The target was a retrotransposon gag domain-containing protein from Araneoidea, or possibly a single domain of it. The site lay mostly on helices and their neighboring loops, where hydrophobic side chains sat among polar and charged ones.

Target sequence: MEIFNPPGVMNFSSGNVAESWKRWLQKFNNFLILSEKYRKPDATKIAMLLNFLGDEGVSIYKTFKFQENSETFPSVITKFEEYCILCKNVVFERFKFFSCSQQEGQSVDVYLTQLKTLAASCEFGDQEESLIRDRVVLGVHNRTL

The binder was an antibody Fv with a heavy chain (HC) and a light chain (LC).

Starting sequences: VH: QVQLVQSGAEVKKPGSSVKVSCKASGGNFSRSSFSWVRQAPGQGLEWMGWINVYYNYLNYAQKFQGRVIITADESSNTAYMELNSLKSEDTAVYYCAKLRDYDKKPYATLEPRALDIWGQGTMVTVSS VL: DIVLTQTPLSLPVSLGDQASISCRSSQSLLDSDGDSRLHWYLQKPGQSPKLLIYKASNRASGVPDRFSGSGSGTDFTLKISRVEAEDLGVYFCSQTHNNVATTFGAGTKLELK

Folding the sequences together gives this model.
Amino acid sequence: MEIFNPPGVMNFSSGNVAESWKRWLQKFNNFLILSEKYRKPDATKIAMLLNFLGDEGVSIYKTFKFQENSETFPSVITKFEEYCILCKNVVFERFKFFSCSQQEGQSVDVYLTQLKTLAASCEFGDQEESLIRDRVVLGVHNRTL
Amino acid sequence: QVQLVQSGAEVKKPGSSVKVSCKASGGNFSRSSFSWVRQAPGQGLEWMGWINVYYNYLNYAQKFQGRVIITADESSNTAYMELNSLKSEDTAVYYCAKLRDYDKKPYATLEPRALDIWGQGTMVTVSS
Amino acid sequence: DIVLTQTPLSLPVSLGDQASISCRSSQSLLDSDGDSRLHWYLQKPGQSPKLLIYKASNRASGVPDRFSGSGSGTDFTLKISRVEAEDLGVYFCSQTHNNVATTFGAGTKLELK
């Protein structure tokens, strides 16, 4: 026997990030129980969490903002969960954007407006205008042939 | 509608253990959280700990660390509380309660919340 | 630990009276959303506690509108506009601000004069 399987890699870029987070955190909590570390102070449990999440998790964690003296293991988990929900929404909105093609009879102006609406939820940042431009070109050209 | 039904009254000797069950019907057990609260005769309410079933996350009151074990079994929709090394001062009614899900927060599932639905209570008497 | 102090510990009333119960917290219960994490329960004789008010002022389902909660931060009040016989029992305040521990006030017994 053996015994303490640590959680594996958490993939924040998976197709269903929220479900991946649930399964990963269940494994992490089971690891805490089996290793008898669940009684440790929150700072220790947070340090263990970040150690198993690795560089990507640490990078995400650094974006979190906490009120003074409010950083606890539950509050850190809540921030990661909120991140995973937002990340799931962004991936789905990007899928909708990149799957959007000009419909038969649709004017280019209407198609462009539709793309701008979808892009608003995609968090493309500085690249938003260029991605809309590229998608207009690809969505019209691919249809007519 | 969620309903919580607890196991029956128990009489125990000092030094033994008791395991109280709390069977949930209705609602979504897998996404629920449950607290255990006890009340000695003529006394107020004392929180013992809680479990989030979704993440399998446990939190115990410091007073009960090392003596209490809280678990959940999704296959039977049942939460359990086991209290070890019983003493006469552990004589009390033990309640399970489901935590309320608030409208504004889609699932801040690891935060303690108001205790929405309560079981009927289980009297545990510890006497020699 | 957050200490909740309820006053009074016993409140004798006549039916139809207005009743007011105070709960004071040793530290602010305000969360980052602006909600105060204080809740009120009624335990009638021989029964389990029942949630009346959550997050200071929100009535739980099925709770009559003669019950109202107010306050924010550290000082909270539960009011009953017209006490009925079914309102008799022990009222507890409780806080969930500390994500590690929940605490309860000592209770206020609402009883007939």

Numbering ran sequentially along each chain, and residues without HC or LC belong to the target. All structures and outcomes were computed, so every effect on binding is a prediction.

Design 1 introduced HC Y54V in CDR-H2, where the tyrosine lay against Lys22 and shared a backbone hydrogen bond with Gln26. It scored far below the start, which remained the running best. No reliable complex emerged, perhaps because the short, branched valine could not cover the lysine as a ring could.

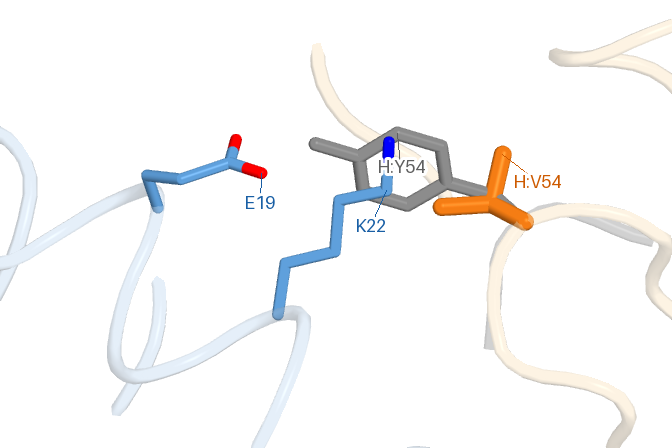
HC Y54V near target Glu19 and Lys22, with the old side chain gray, the new one orange and target residues blue. Here and below, any dashes link polar atoms that lie close in one sampled model; the discussion ignores those that don't recur across predictions.

Design 2 carried LC S32D, changing a CDR-L1 serine that only grazed Gln67. The predicted effect was strongly negative, and the antibody's placement became uncertain. So slight a contact did not explain the drop, though a negative charge may have suited this edge poorly.

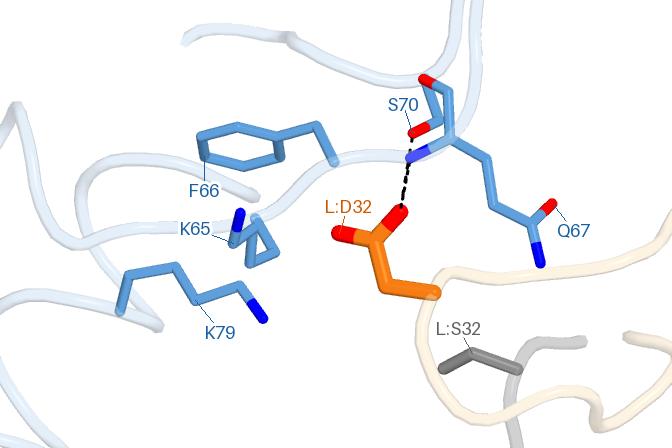
LC S32D with target Lys65, Phe66, Gln67, Ser70 and Lys79.

In design 3, HC L110R replaced a CDR-H3 leucine that rested on Pro74 and Ile77. This was a much poorer predicted binder, with no dependable pose. A long, charged side chain probably fitted badly on that small nonpolar patch.

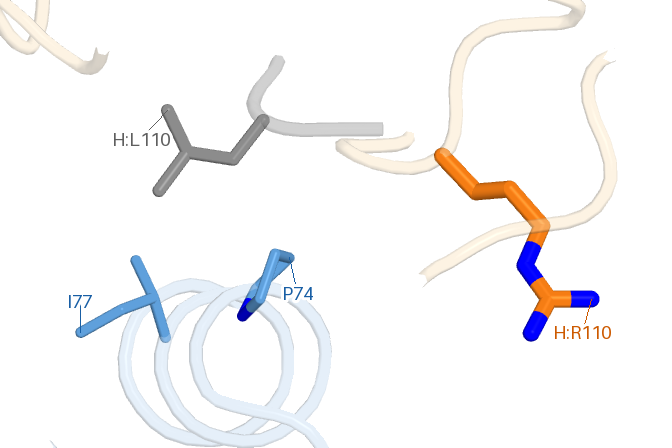
HC L110R overlaid on the earlier pose, beside target Pro74 and Ile77.

Design 4 tested HC Y57R in CDR-H2, where the ring leaned on Asn29 and Phe73. It was far inferior by the score, and its contacts could not be assigned. Flexible arginine presumably failed to reproduce the ring's fit against the target phenylalanine.

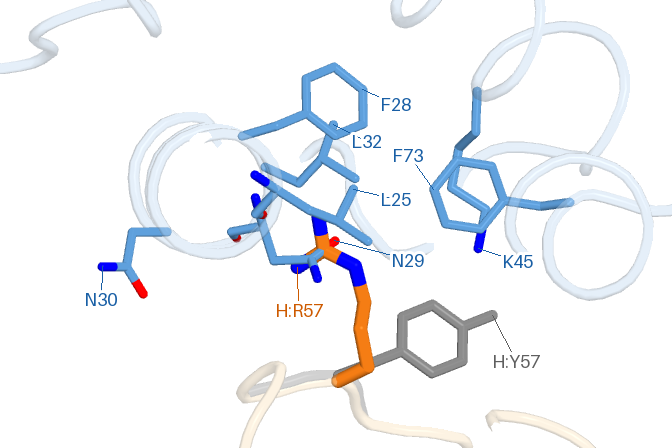
HC Y57R overlaid on the earlier pose, among target residues including Asn29, Lys45 and Phe73.

Design 5, HC Y57T, put a small, neutral residue in place of the same ring at Asn29 and Phe73. The mutation was predicted to be severely deleterious. The complex was again uncertain, suggesting that losing tyrosine mattered even without added charge.

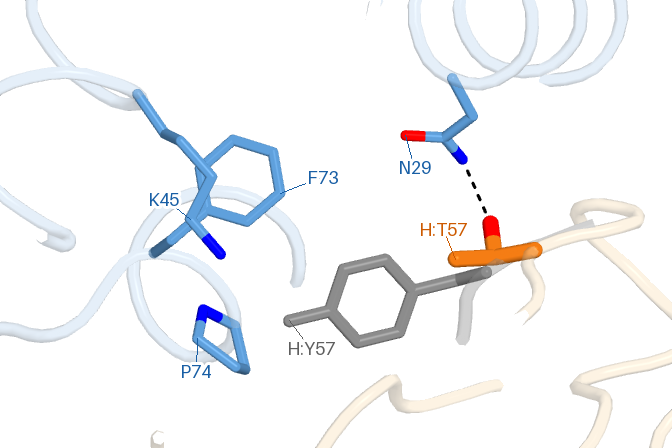
HC Y57T with target Asn29, Lys45, Phe73 and Pro74.

Design 6 brought HC Y107R to CDR-H3, where tyrosine lay across Glu81 and Ile85. It was predicted to be about neutral and was not kept. Arginine touched both residues and formed a salt bridge with Glu81, which may have offset the loss of the ring.

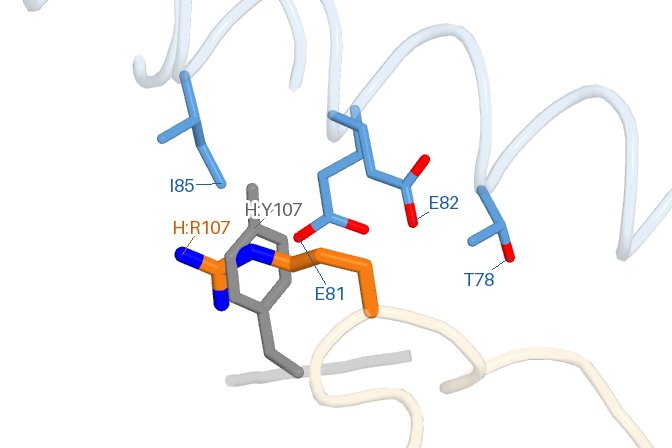
HC Y107R with target Thr78, Glu81, Glu82 and Ile85.

Design 7 used HC Y54S, exchanging the tyrosine at Lys22 and Gln26 for a small hydroxyl-bearing residue. The predicted effect was large and negative. No trustworthy pose resulted; a hydroxyl without the ring apparently could not do the same job.

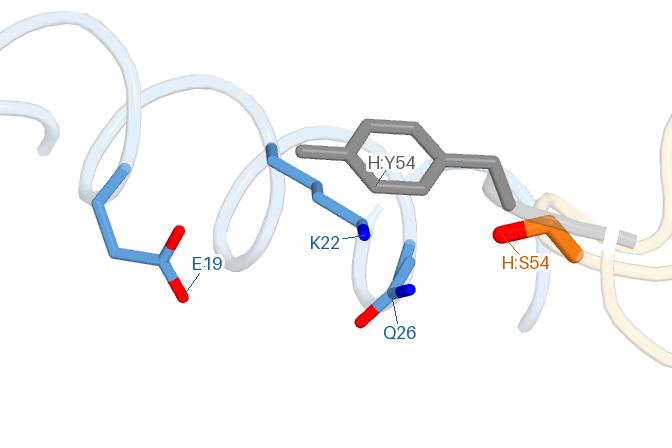
HC Y54S near target Glu19, Lys22 and Gln26.

In design 8, HC Y55K replaced a CDR-H2 tyrosine nestled among Trp21, Lys22, Leu25 and Glu81, with a hydrogen bond to Glu81 and a backbone hydrogen bond with Asn29. It scored far below the running best and could not be placed reliably. Lysine could in principle pair with glutamate, but probably lacked the breadth to fill this partly hydrophobic space.

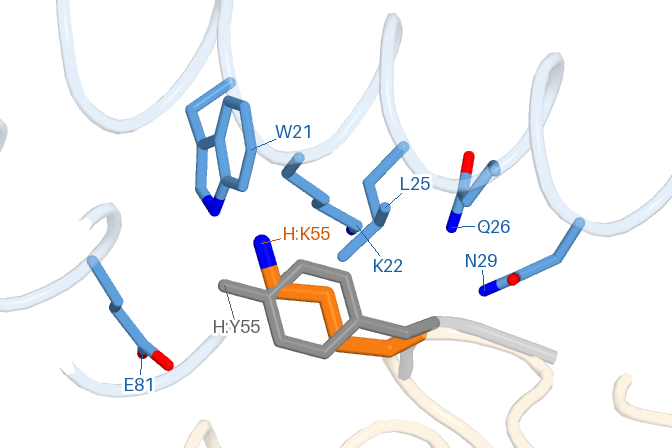
HC Y55K overlaid on the earlier pose, among target residues including Trp21, Lys22, Leu25 and Glu81.

Design 9 carried HC L110I, swapping the leucine on Pro74 and Ile77 for its isomer. It scored about level with the running best, so leucine stayed. Isoleucine kept both contacts and reached Phe73, while HC Glu111 gained contact with Pro74 and a hydrogen bond to Thr78. These additions brought no clear advantage, but the patch seemed to accept an aliphatic residue of this size.

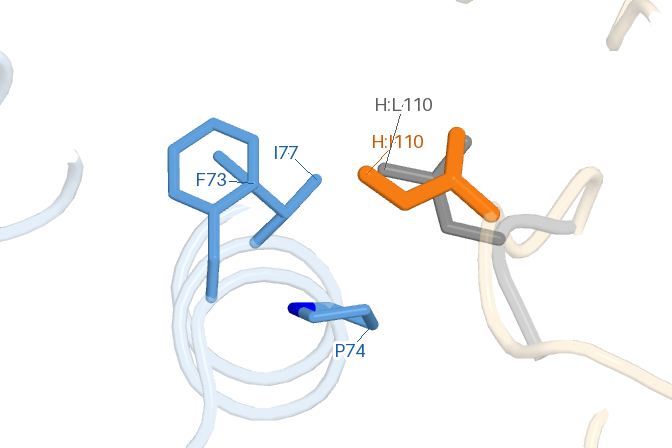
HC L110I with target Phe73, Pro74 and Ile77.

Design 10, HC Y57N, substituted an amide for the ring touching Asn29 and Phe73. The result was a far poorer predicted binder with an unresolved interface. Asparagine was probably too short and polar to cover the phenylalanine.

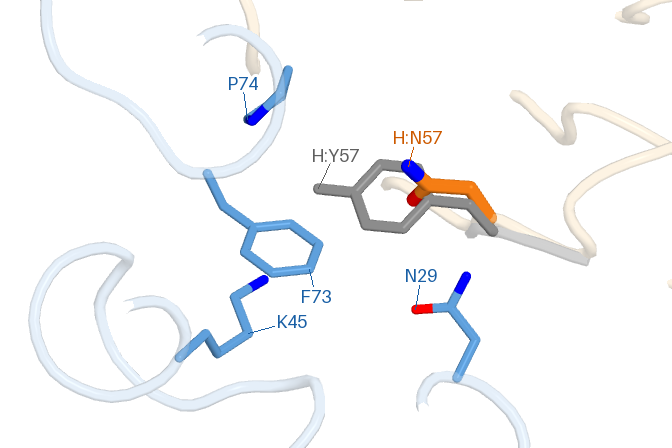
HC Y57N overlaid on the earlier pose, near target Asn29, Lys45, Phe73 and Pro74.

With HC Y57H, design 11 placed a different aromatic ring where tyrosine met Asn29 and Phe73. It was greatly inferior by the score and gave no credible pose. Aromaticity alone seemed insufficient; tyrosine's size, hydrophobic face or hydroxyl may have been needed.

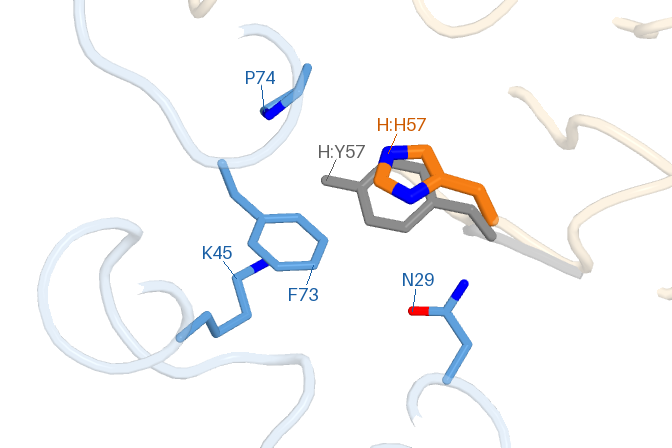
HC Y57H overlaid on the earlier pose, with target Asn29, Lys45, Phe73 and Pro74.

Design 12 introduced LC S32L, a larger, nonpolar replacement for the serine that brushed Gln67. It was predicted to be strongly deleterious, and the binding geometry was left in doubt. Leucine may have been a poor match for this polar target loop.

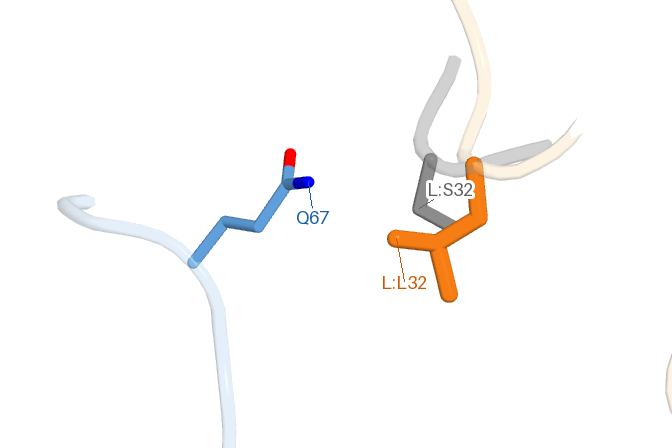
LC S32L overlaid on the earlier pose, beside target Gln67.

Design 13 introduced LC S32H, giving a polar ring to the position that skimmed Gln67. It scored above the start and became the running best. Histidine settled against Ser70, and may have offered useful reach without aspartate's negative charge or leucine's wholly nonpolar surface.

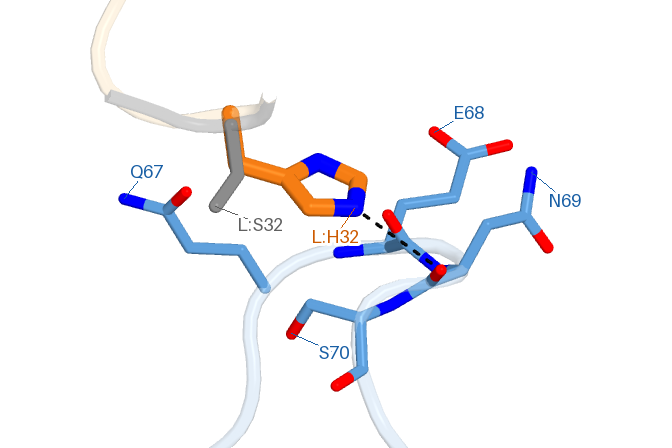
LC S32H near target Gln67, Glu68, Asn69 and Ser70, with the earlier binder overlaid on the variant's pose.

Design 14 kept LC S32H and added HC N56L in CDR-H2, where asparagine had hydrogen-bonded to Asn30. The predicted effect was positive, and both mutations were carried forward as the running best. Leucine lay against Gln26, suggesting that packing along this helix was worth more than the hydrogen bond. Contacts also shifted elsewhere, which may have contributed. Arg39 gained a backbone hydrogen bond with HC Tyr60 and traded contact with HC Gln65 for HC Gln62, while HC Ala108 lost a backbone hydrogen bond with Glu81.

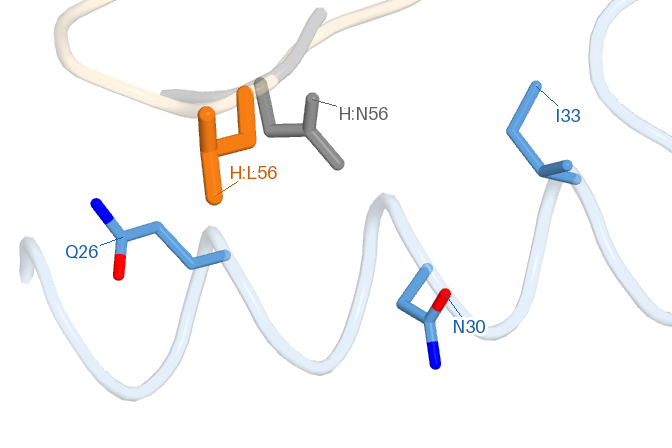
HC N56L with target Gln26, Asn30 and Ile33.

On that background, design 15 applied HC Y54N to the tyrosine that still covered Lys22 and shared a backbone hydrogen bond with Gln26. It scored far below the running best, with no reliable contacts to inspect. Like valine and serine, asparagine probably offered the lysine too little surface.

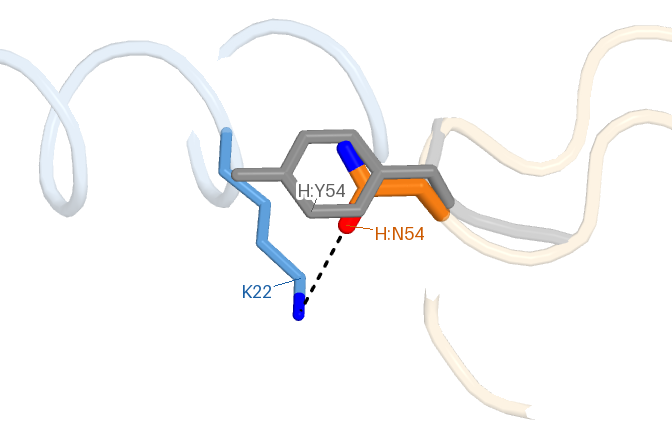
HC Y54N beside target Lys22.

Design 16 tested HC Y55D. The tyrosine now touched Trp21, Lys22, Leu25, Ile77 and Glu81, hydrogen-bonded to Trp21 and Glu81, and retained its backbone bond with Asn29. The variant was a much poorer predicted binder, and its pose was uncertain. Aspartate likely left the space underfilled and, like lysine, brought charge into hydrophobic surroundings.

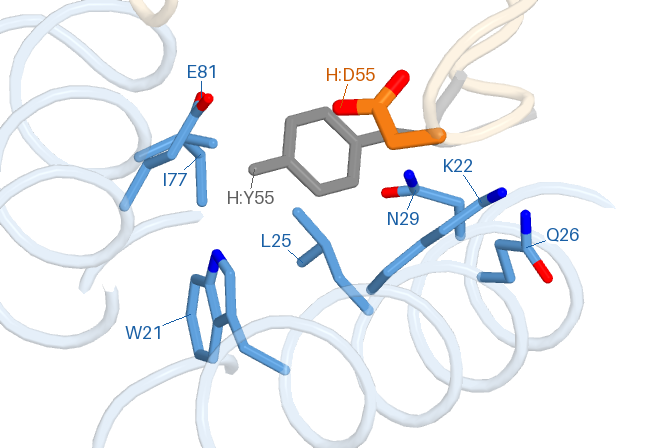
HC Y55D overlaid on the earlier pose, among target residues including Trp21, Leu25, Ile77 and Glu81.

In design 17, HC L110F put an aromatic residue in place of the leucine on Pro74 and Ile77. The predicted effect was sharply negative, and no convincing complex formed. Since isoleucine had been tolerated, the ring's bulk or shape was the likely problem.

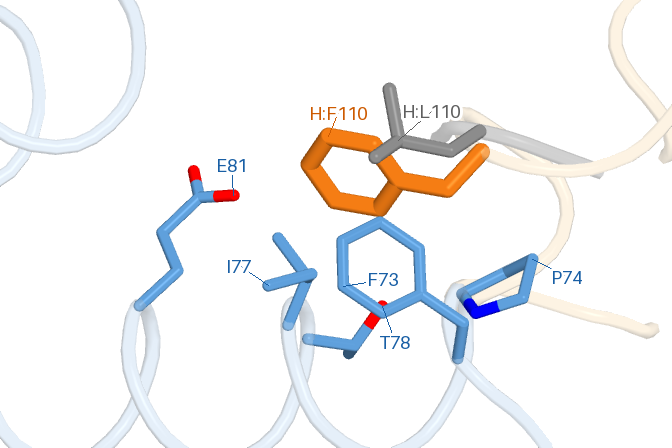
HC L110F overlaid on the earlier pose, with target Phe73, Pro74, Ile77, Thr78 and Glu81.

The overall best was design 14, combining LC S32H and HC N56L. It was a far better predicted binder than the start, although confidence in its modeled interface was only moderate.

Final sequences: VH: QVQLVQSGAEVKKPGSSVKVSCKASGGNFSRSSFSWVRQAPGQGLEWMGWINVYYLYLNYAQKFQGRVIITADESSNTAYMELNSLKSEDTAVYYCAKLRDYDKKPYATLEPRALDIWGQGTMVTVSS VL: DIVLTQTPLSLPVSLGDQASISCRSSQSLLDHDGDSRLHWYLQKPGQSPKLLIYKASNRASGVPDRFSGSGSGTDFTLKISRVEAEDLGVYFCSQTHNNVATTFGAGTKLELK

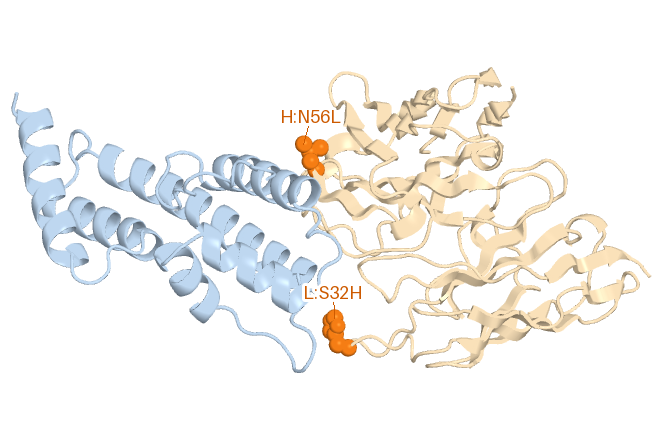
The whole final complex, with the target pale blue, the binder pale orange and the side chains of HC Leu56 and LC His32 as orange spheres.

The predictions favored an interface built on CDR-H2 tyrosines: HC Tyr54 over Lys22, HC Tyr55 among Trp21, Leu25, Ile77 and Glu81, and HC Tyr57 against Asn29 and Phe73, with a hydrogen bond to Lys45 in the final model. They also favored leucine over asparagine at HC 56, a medium-sized aliphatic residue at HC 110, and histidine at LC 32 beside Ser70. HC 107 accepted either tyrosine or arginine across Glu81 and Ile85. Modeled salt bridges from HC Arg31 to Glu81 and HC Glu74 to Lys22 flanked this core, but their importance was untested. By the same predictions, the changes to avoid were smaller or charged replacements for those CDR-H2 tyrosines, arginine or phenylalanine at HC 110, and aspartate or leucine at LC 32.